# A nanobody against a Rhizobium GntR family regulator

A proline in a loop of the target sits in the middle of this binding site, with a valine and a lysine further along the loop and helices carrying leucines and arginines nearby. The target is a DNA-binding GntR family transcriptional regulator from Rhizobium, possibly just one domain of it, and the binder is a 118-residue nanobody. All structures and outcomes here are computed, not measured, with binding predicted from how a model scores the interface.

Target sequence: MRTHLEVVHALSDLLRRLRLRPPSQIRFRTIANTPTTVKFSRHELLNALYALEYEGVIALHNDHSFSVLKPSSAI

Starting nanobody: QVQLQESGGGLVQPGGSLRLSCIASGRTFSISFMGWFRQVPGKERTFVSGIEWSDGSTYYVNSVKGRFTISRDRAKNTVYLQMNSLKPEDTAVYYCAASLEPDIIFYWGQGTQVTVSS

Folding the sequences together gives this model.
């Protein structure tokens, strides 16, 4: 069973490794369907995304996408 | 790089069964995860099932739990998807996917059509 922090760390690591330039918009399905993330439930992944938004790393949008707000070096 | 070859698709009636196979060739030593996605025309490819290569841990999307079973044969670099109790909504192109350490992306096969229709 995965903890919330494990999911947040996995998602943060994925975003860092993608080396996106802020602001970069990503669809939820794109980030959900990687070798790192396919094993997480939708609930687990959404909770981790909310945590990253609270920390200012991303901004969630109402079209099932989000923007990355920090460069990979700051994640 | 790895090449993936799917087989086992076809036309079947509701309630029927199919077994998909995917054999990997090339740089197979680095395989860490294999699985299946499916795609209906006009929609994005979605995860169906996967298996961790080293320890055999399995994963399923909720809509297929209890009906589909994923398995692997490490000696043959092959993953299987046993699909039972098939429904019309299972109709899709099924794609084999594999990850190689340390990659963060999947490598894909060509896809195999599964059609569930009376």
């Amino acid at each position: 069973m995965r903890t919330h922090l494990e999911v947040v760390h996995a998602l943060s690591d994925l975003l860092r490794r993608l080396r996106l330039r802020p602001p970069s918009q990503i669809r939820f399905r794109t980030i959900a369907n990687t070798p790192t993330t396919v094993k997480f439930s939708r609930h687990e992944l959404l909770n981790a995304l909310y945590a990253l938004e609270y920390e200012g790393v991303i901004a969630l949008h109402n079209d099932h996408s989000f923007s990355v707000l920090k460069p990979s070096s700051a994640i | 790089q790895v090449q993936l070859q799917e087989s086992g698709g076809g036309l079947v009636q509701p309630g029927g069964s199919l077994r998909l196979s995917c054999i990997a060739s090339g740089r197979t030593f680095s395989i860490s995860f294999m699985g299946w996605f499916r795609q209906v025309p006009g929609k994005e490819r979605t995860f169906v099932s996967g298996i961790e290569w080293s320890d055999g841990s399995t994963y399923y999307v909720n809509s297929v739990k209890g009906r589909f079973t994923i398995s692997r044969d490490r000696a043959k670099n092959t993953v299987y998807l046993q699909m039972n109790s098939l429904k019309p909504e299972d109709t899709a192109v099924y794609y084999c996917a594999a990850s190689l350490e340390p990659d963060i992306i999947f490598y894909w096969g060509q896809g195999t059509q599964v059609t569930v229709s009376s």

Residues are numbered sequentially along each chain, without an antibody numbering scheme. At the start, the binder's Phe33, Phe47 and Phe106 gather around target Val38, and its Ser99 and Phe106 meet target Pro35. Binder Glu52 and Tyr59 engage target Lys39, while Ile104 lies against the target's Leu14, Arg17 and Leu18. Each mutant is made from, and compared with, the best design so far, called the incumbent.

## CDR3 around target Pro35

Phe106Lys replaces a CDR3 ring that rests on target Thr34, Pro35 and Val38. The mutant ranks far lower than the starting design, and the model cannot place it on the target with confidence. A flexible, charged side chain is probably a poor substitute for a flat ring on this largely nonpolar patch.

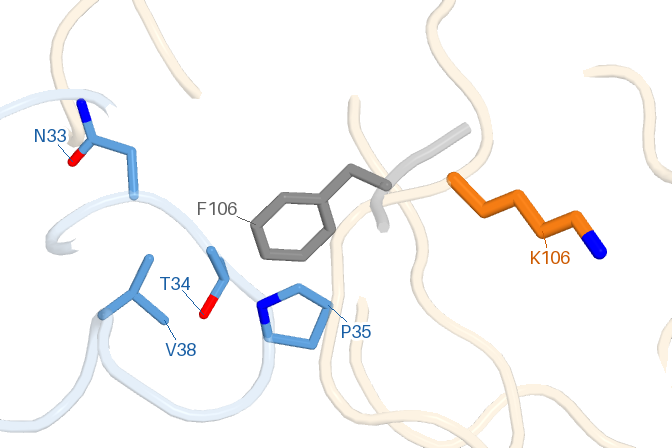
Phe106Lys laid onto the earlier pose near target Asn33, Thr34, Pro35 and Val38, with the old side chain gray, the new one orange and target residues blue. In every panel, a dashed line is a polar contact in that particular model; some don't hold up in repeat predictions, and the text doesn't count them.

Ile105Trp enlarges the neighboring binder residue, which only grazes target Pro35. Predicted affinity is higher, and this mutant becomes the incumbent. The tryptophan lies against target Leu18, Thr30 and Thr34, although binder Ile104 loses touch with target Leu14. The broad indole likely covers surface that isoleucine cannot reach, spanning the helices and the loop.

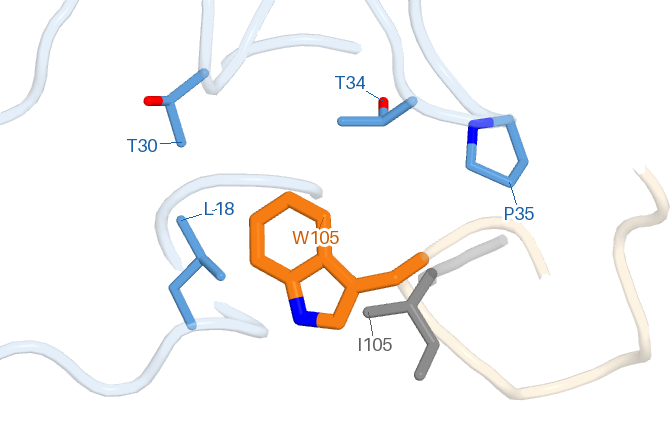
Ile105Trp with target Leu18, Thr30, Thr34 and Pro35.

Trp105Glu puts an acid in place of the indole that covers target Leu18, Thr30 and Thr34. The edit is predicted to diminish binding sharply. Glutamate makes none of those contacts and merely brushes target Pro35. The likely costs are lost nonpolar packing and a carboxylate with no charged partner.

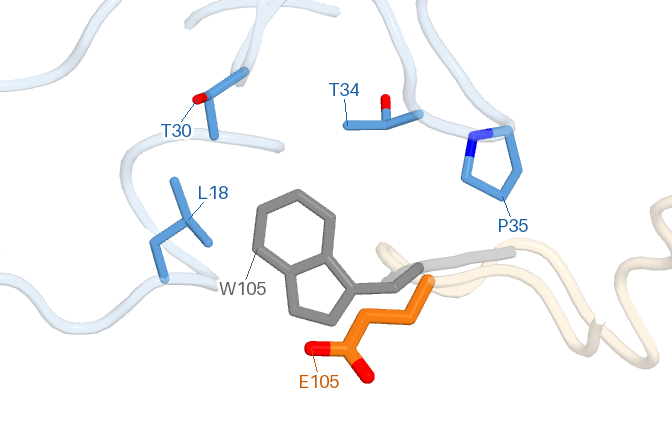
Trp105Glu with target Leu18, Thr30, Thr34 and Pro35.

Ser99Gly removes a small CDR3 side chain that sits against target Pro35. This mutant is far inferior by the score, and no reliable pose emerges. Glycine may loosen the loop in this particular sequence, but there are no dependable contacts from which to draw an explanation.

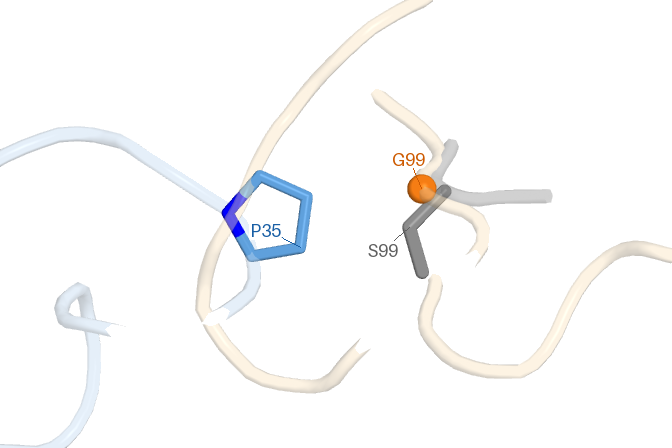
Ser99Gly laid onto the earlier pose beside target Pro35.

## The phenylalanines facing target Val38

Phe33Ile exchanges the CDR1 ring that touches target Val38 for a branched aliphatic group. It ranks far below the incumbent and yields no trustworthy model of the complex. Since isoleucine is also hydrophobic, the ring's size or flat shape appears to matter.

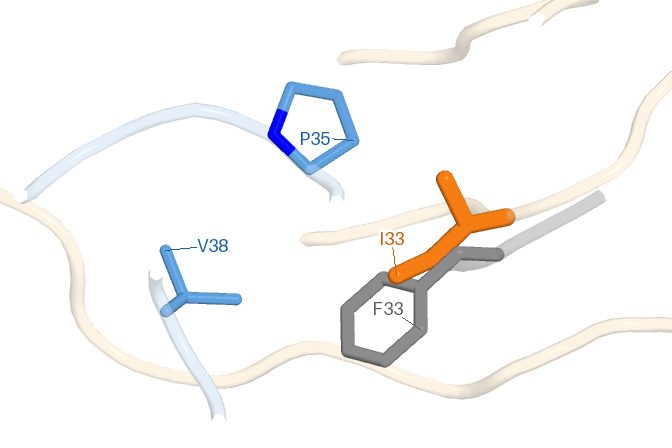
Phe33Ile with target Pro35 and Val38.

Phe106Lys is next made in the Trp105 background, where the phenylalanine touches target Asn33, Thr34, Pro35 and Val38. Predicted affinity is lower. The lysine finds no stable contact, and the nanobody shifts. Binder Phe33 gains target Pro35 and Lys39, and binder Pro102 forms a backbone hydrogen bond to target Thr36. In exchange, binder Phe37 leaves target Val38, and both Pro102 and Ile104 release target Arg17. The ring at 106 thus seems to help set the orientation of the whole binder.

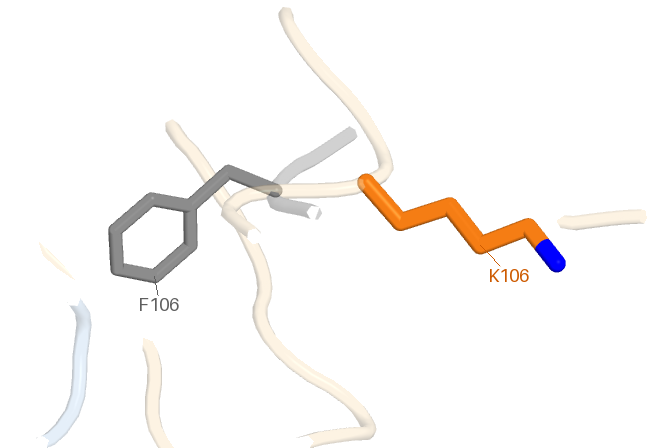
Phe106Lys, with the old binder laid onto the new pose and no target residue close enough to draw.

Phe106Leu offers a smaller hydrophobic side chain where the ring meets target Asn33, Thr34, Pro35 and Val38. The mutant ranks much lower, and its placement is uncertain. Nonpolar character alone appears insufficient, perhaps because leucine lacks a flat face to lay against the proline.

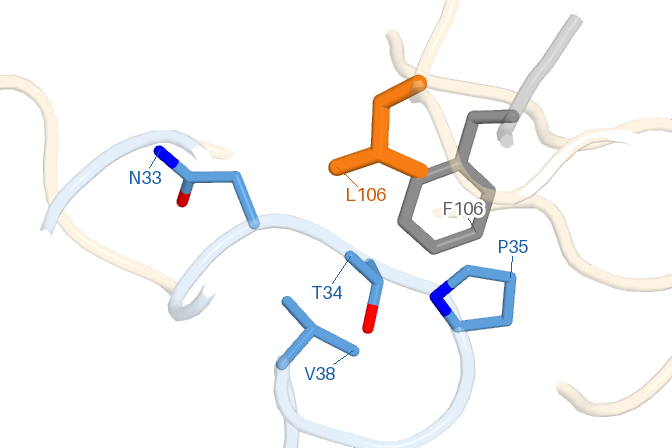
Phe106Leu with target Asn33, Thr34, Pro35 and Val38.

Phe106Ser reduces the same ring on the target loop to a small polar group. By the score, it is inferior to the incumbent. Serine holds no lasting contact, and the pose moves much as it does with lysine, giving up the binder's contacts with target Arg17 and that of Phe37 with target Val38. New interactions include binder Phe33 with target Lys39, the Pro102 backbone with target Thr36, and a salt bridge from binder Glu44 to target Arg27. They apparently cannot make up for the missing ring.

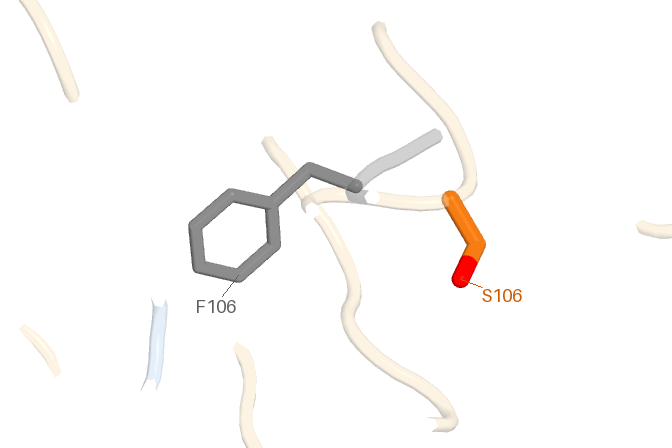
Phe106Ser, with the old binder laid onto the new pose and no target residue near enough to show.

Phe106Tyr adds a hydroxyl to the ring lying on target Asn33, Thr34, Pro35 and Val38. Predicted affinity is far lower, and the model settles on no convincing pose. Even a small polar addition may be hard to accommodate here.

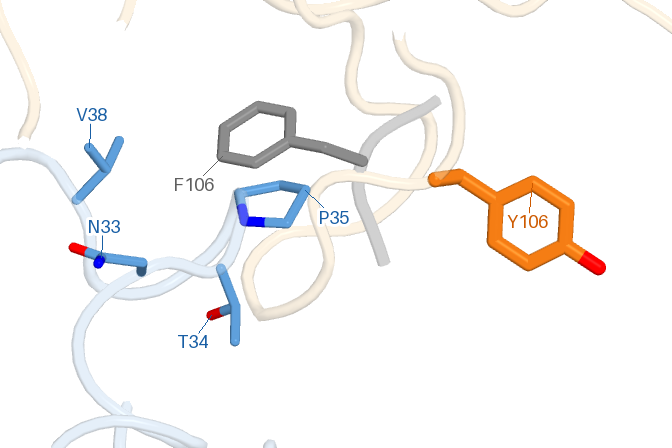
Phe106Tyr laid onto the earlier pose, with target Asn33, Thr34, Pro35 and Val38.

## CDR3 beside target Arg17

Pro102Asn alters a binder residue whose backbone hydrogen-bonds to target Arg17. The edit is predicted to boost binding and joins Ile105Trp in the incumbent. Asparagine keeps the same backbone bond and adds no new contact, so the contacts do not explain the gain. Removing proline's constraint might let CDR3 adopt a more comfortable shape.

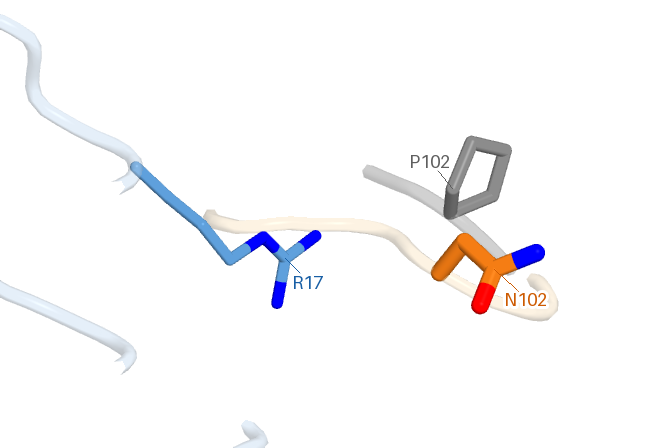
Pro102Asn with target Arg17.

## Binder positions 106 and 33 on the target loop

Phe106Tyr is now made alongside Asn102, with the phenylalanine still covering target Asn33, Thr34, Pro35 and Val38. The mutant ranks lower. Tyrosine hydrogen-bonds to the backbone of target Asn33 and Thr34 and packs against those residues and Pro35, but no longer against Val38. Binder Arg45 also loses its backbone hydrogen bond to target Asn33, and Trp105 loses target Thr30. Satisfying the hydroxyl seems to disturb more than it contributes.

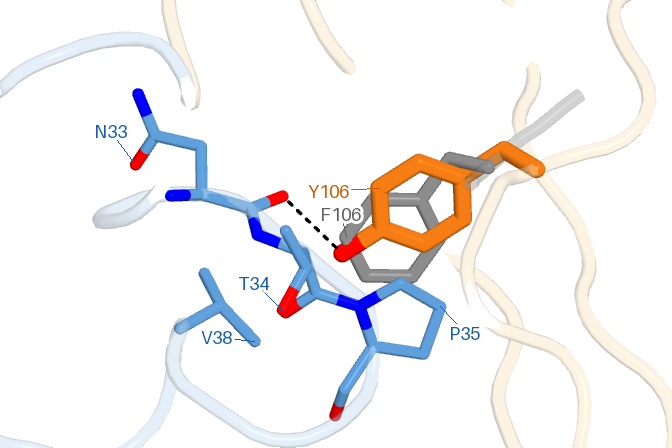
Phe106Tyr with target Asn33, Thr34, Pro35 and Val38.

Phe33Ile, in this same background, replaces the CDR1 ring resting on target Val38. It is predicted to diminish binding greatly. The isoleucine only skims target Pro35 and Lys39, and the nanobody moves. Binder Asp103 gains a salt bridge to target Arg17 and a hydrogen bond to the target Thr36 backbone, and binder Glu52 packs against target Lys39. However, binder Asn102 and Ile104 let go of Arg17, and binder Arg45 lets go of target Asn33. The ring on Val38 probably helps hold the original pose.

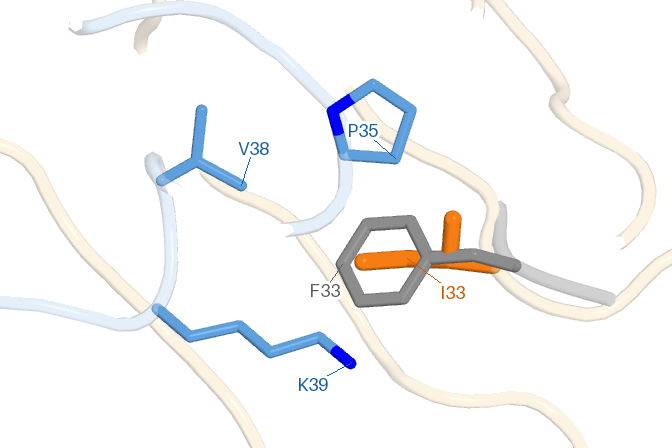
Phe33Ile with target Pro35, Val38 and Lys39.

Phe106Asn substitutes a small amide for the ring on target Asn33, Thr34, Pro35 and Val38. The result is far inferior by the score. Asparagine makes no persistent contact, and in the shifted pose binder Phe33 meets target Pro35 and Lys39 while binder Asp103 pairs with target Arg17. The binder's Arg45, Asn102 and Ile104 lose the same contacts as in the preceding mutant. As with lysine and serine, a polar group seems unable to anchor this position.

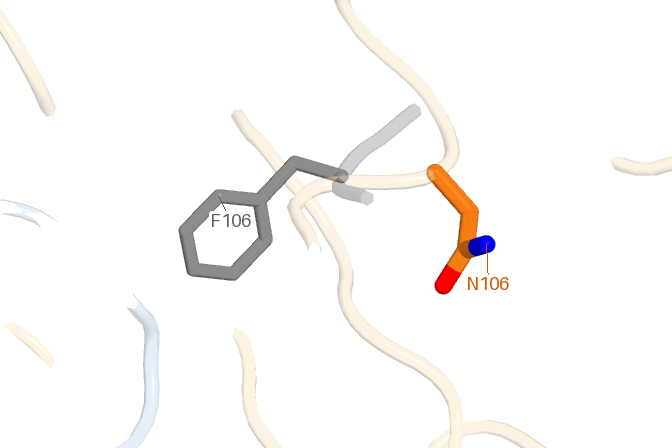
Phe106Asn, with the old binder laid onto the new pose and no target residue within drawing range.

## Binder residues bordering target Pro35

Ser99Ala removes the hydroxyl from the serine that touches target Pro35. Predicted affinity is essentially unchanged, and the incumbent stays. Alanine contacts the proline too, suggesting that the hydroxyl contributes little.

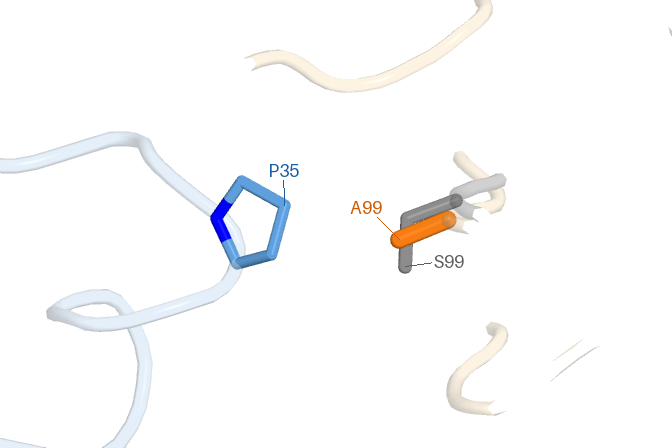
Ser99Ala with target Pro35.

Ser99Gly, now with Asn102 present, removes that side chain from beside target Pro35 altogether. The mutant ranks higher and becomes the incumbent. Glycine has only a glancing contact with the proline. Binder Ile104 gains target Leu18, while binder Arg45 loses its backbone bond to target Asn33. The same edit fares far worse with Pro102, the only difference between the backgrounds, so glycine's freedom may help CDR3 settle only once that proline is gone.

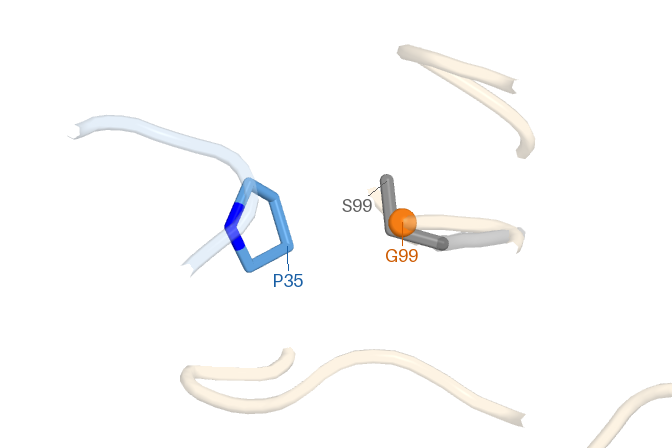
Ser99Gly with target Pro35.

Trp105Ala trims the indole on target Leu18, Thr30 and Thr34 to a methyl group. Predicted affinity is lower. Alanine loses those contacts and scarcely reaches target Pro35. Because no charge is introduced, the result suggests that the tryptophan's packing is valuable in itself.

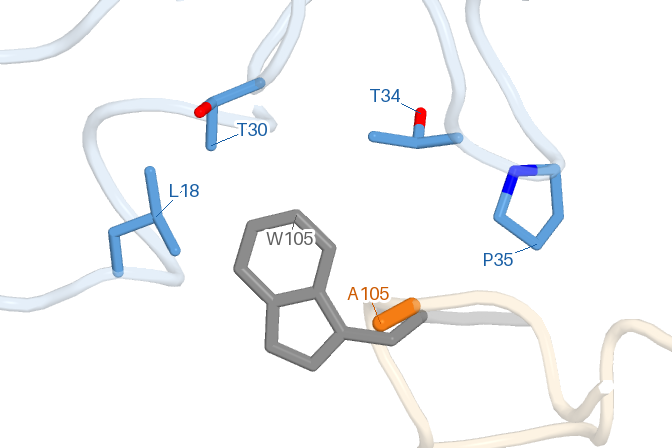
Trp105Ala with target Leu18, Thr30, Thr34 and Pro35.

Phe33Asp places a short acid where the CDR1 ring contacts target Val38. The mutant ranks far lower, with no pose that can be relied on. Like isoleucine, aspartate lacks the ring, and its charge is probably unwelcome beside a valine.

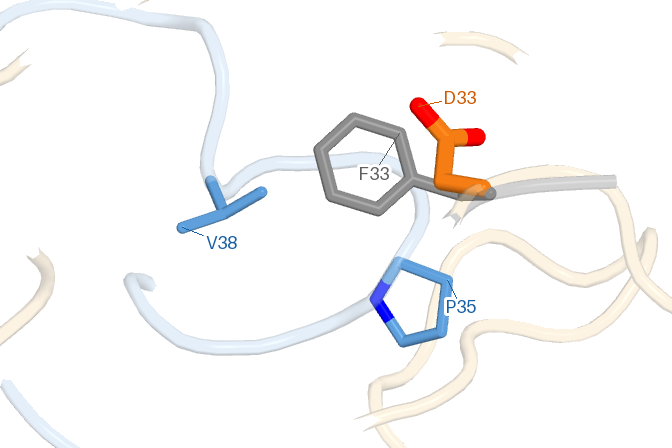
Phe33Asp laid onto the earlier pose, with target Pro35 and Val38.

## What the target wants from a binder

The best design is Ser99Gly + Pro102Asn + Ile105Trp. It ranks far higher than the starting nanobody, and its interface is predicted with confidence.

Final nanobody: QVQLQESGGGLVQPGGSLRLSCIASGRTFSISFMGWFRQVPGKERTFVSGIEWSDGSTYYVNSVKGRFTISRDRAKNTVYLQMNSLKPEDTAVYYCAAGLENDIWFYWGQGTQVTVSS

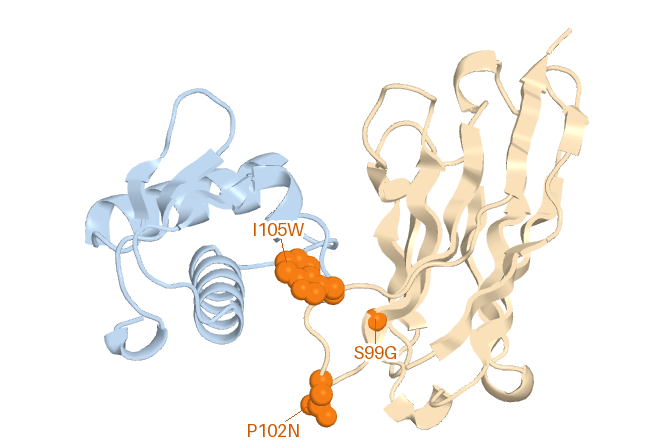
The final complex, with the target pale blue, the binder pale orange and the side chains that differ from the start as orange spheres.

The predictions favor aromatic cover over the target loop. Phenylalanine suits binder position 106, on target Asn33, Thr34, Pro35 and Val38, and binder position 33, on Val38. Every replacement tried at either position ranks lower, whether aliphatic, polar or charged, and even tyrosine falls short at 106. Binder position 105 does best with tryptophan, which reaches target Leu18, Thr30 and Thr34. Smaller or acidic side chains leave that surface uncovered.

Within CDR3, the predictions prefer asparagine to proline at 102, and glycine at 99 only once that exchange is made. In the final model, binder Phe37 and Phe47 also contact target Val38, Ile104 lies on target Arg17 and Leu18, and Tyr59 lies on target Lys39. Binder Glu44 and Glu52 form salt bridges with target Arg29 and Lys39, respectively, although none of these supporting positions is tested by an edit. Above all, the predictions argue against trading the central rings for polar groups, since the hydrogen bonds and salt bridges gained in shifted poses never restore the ranking.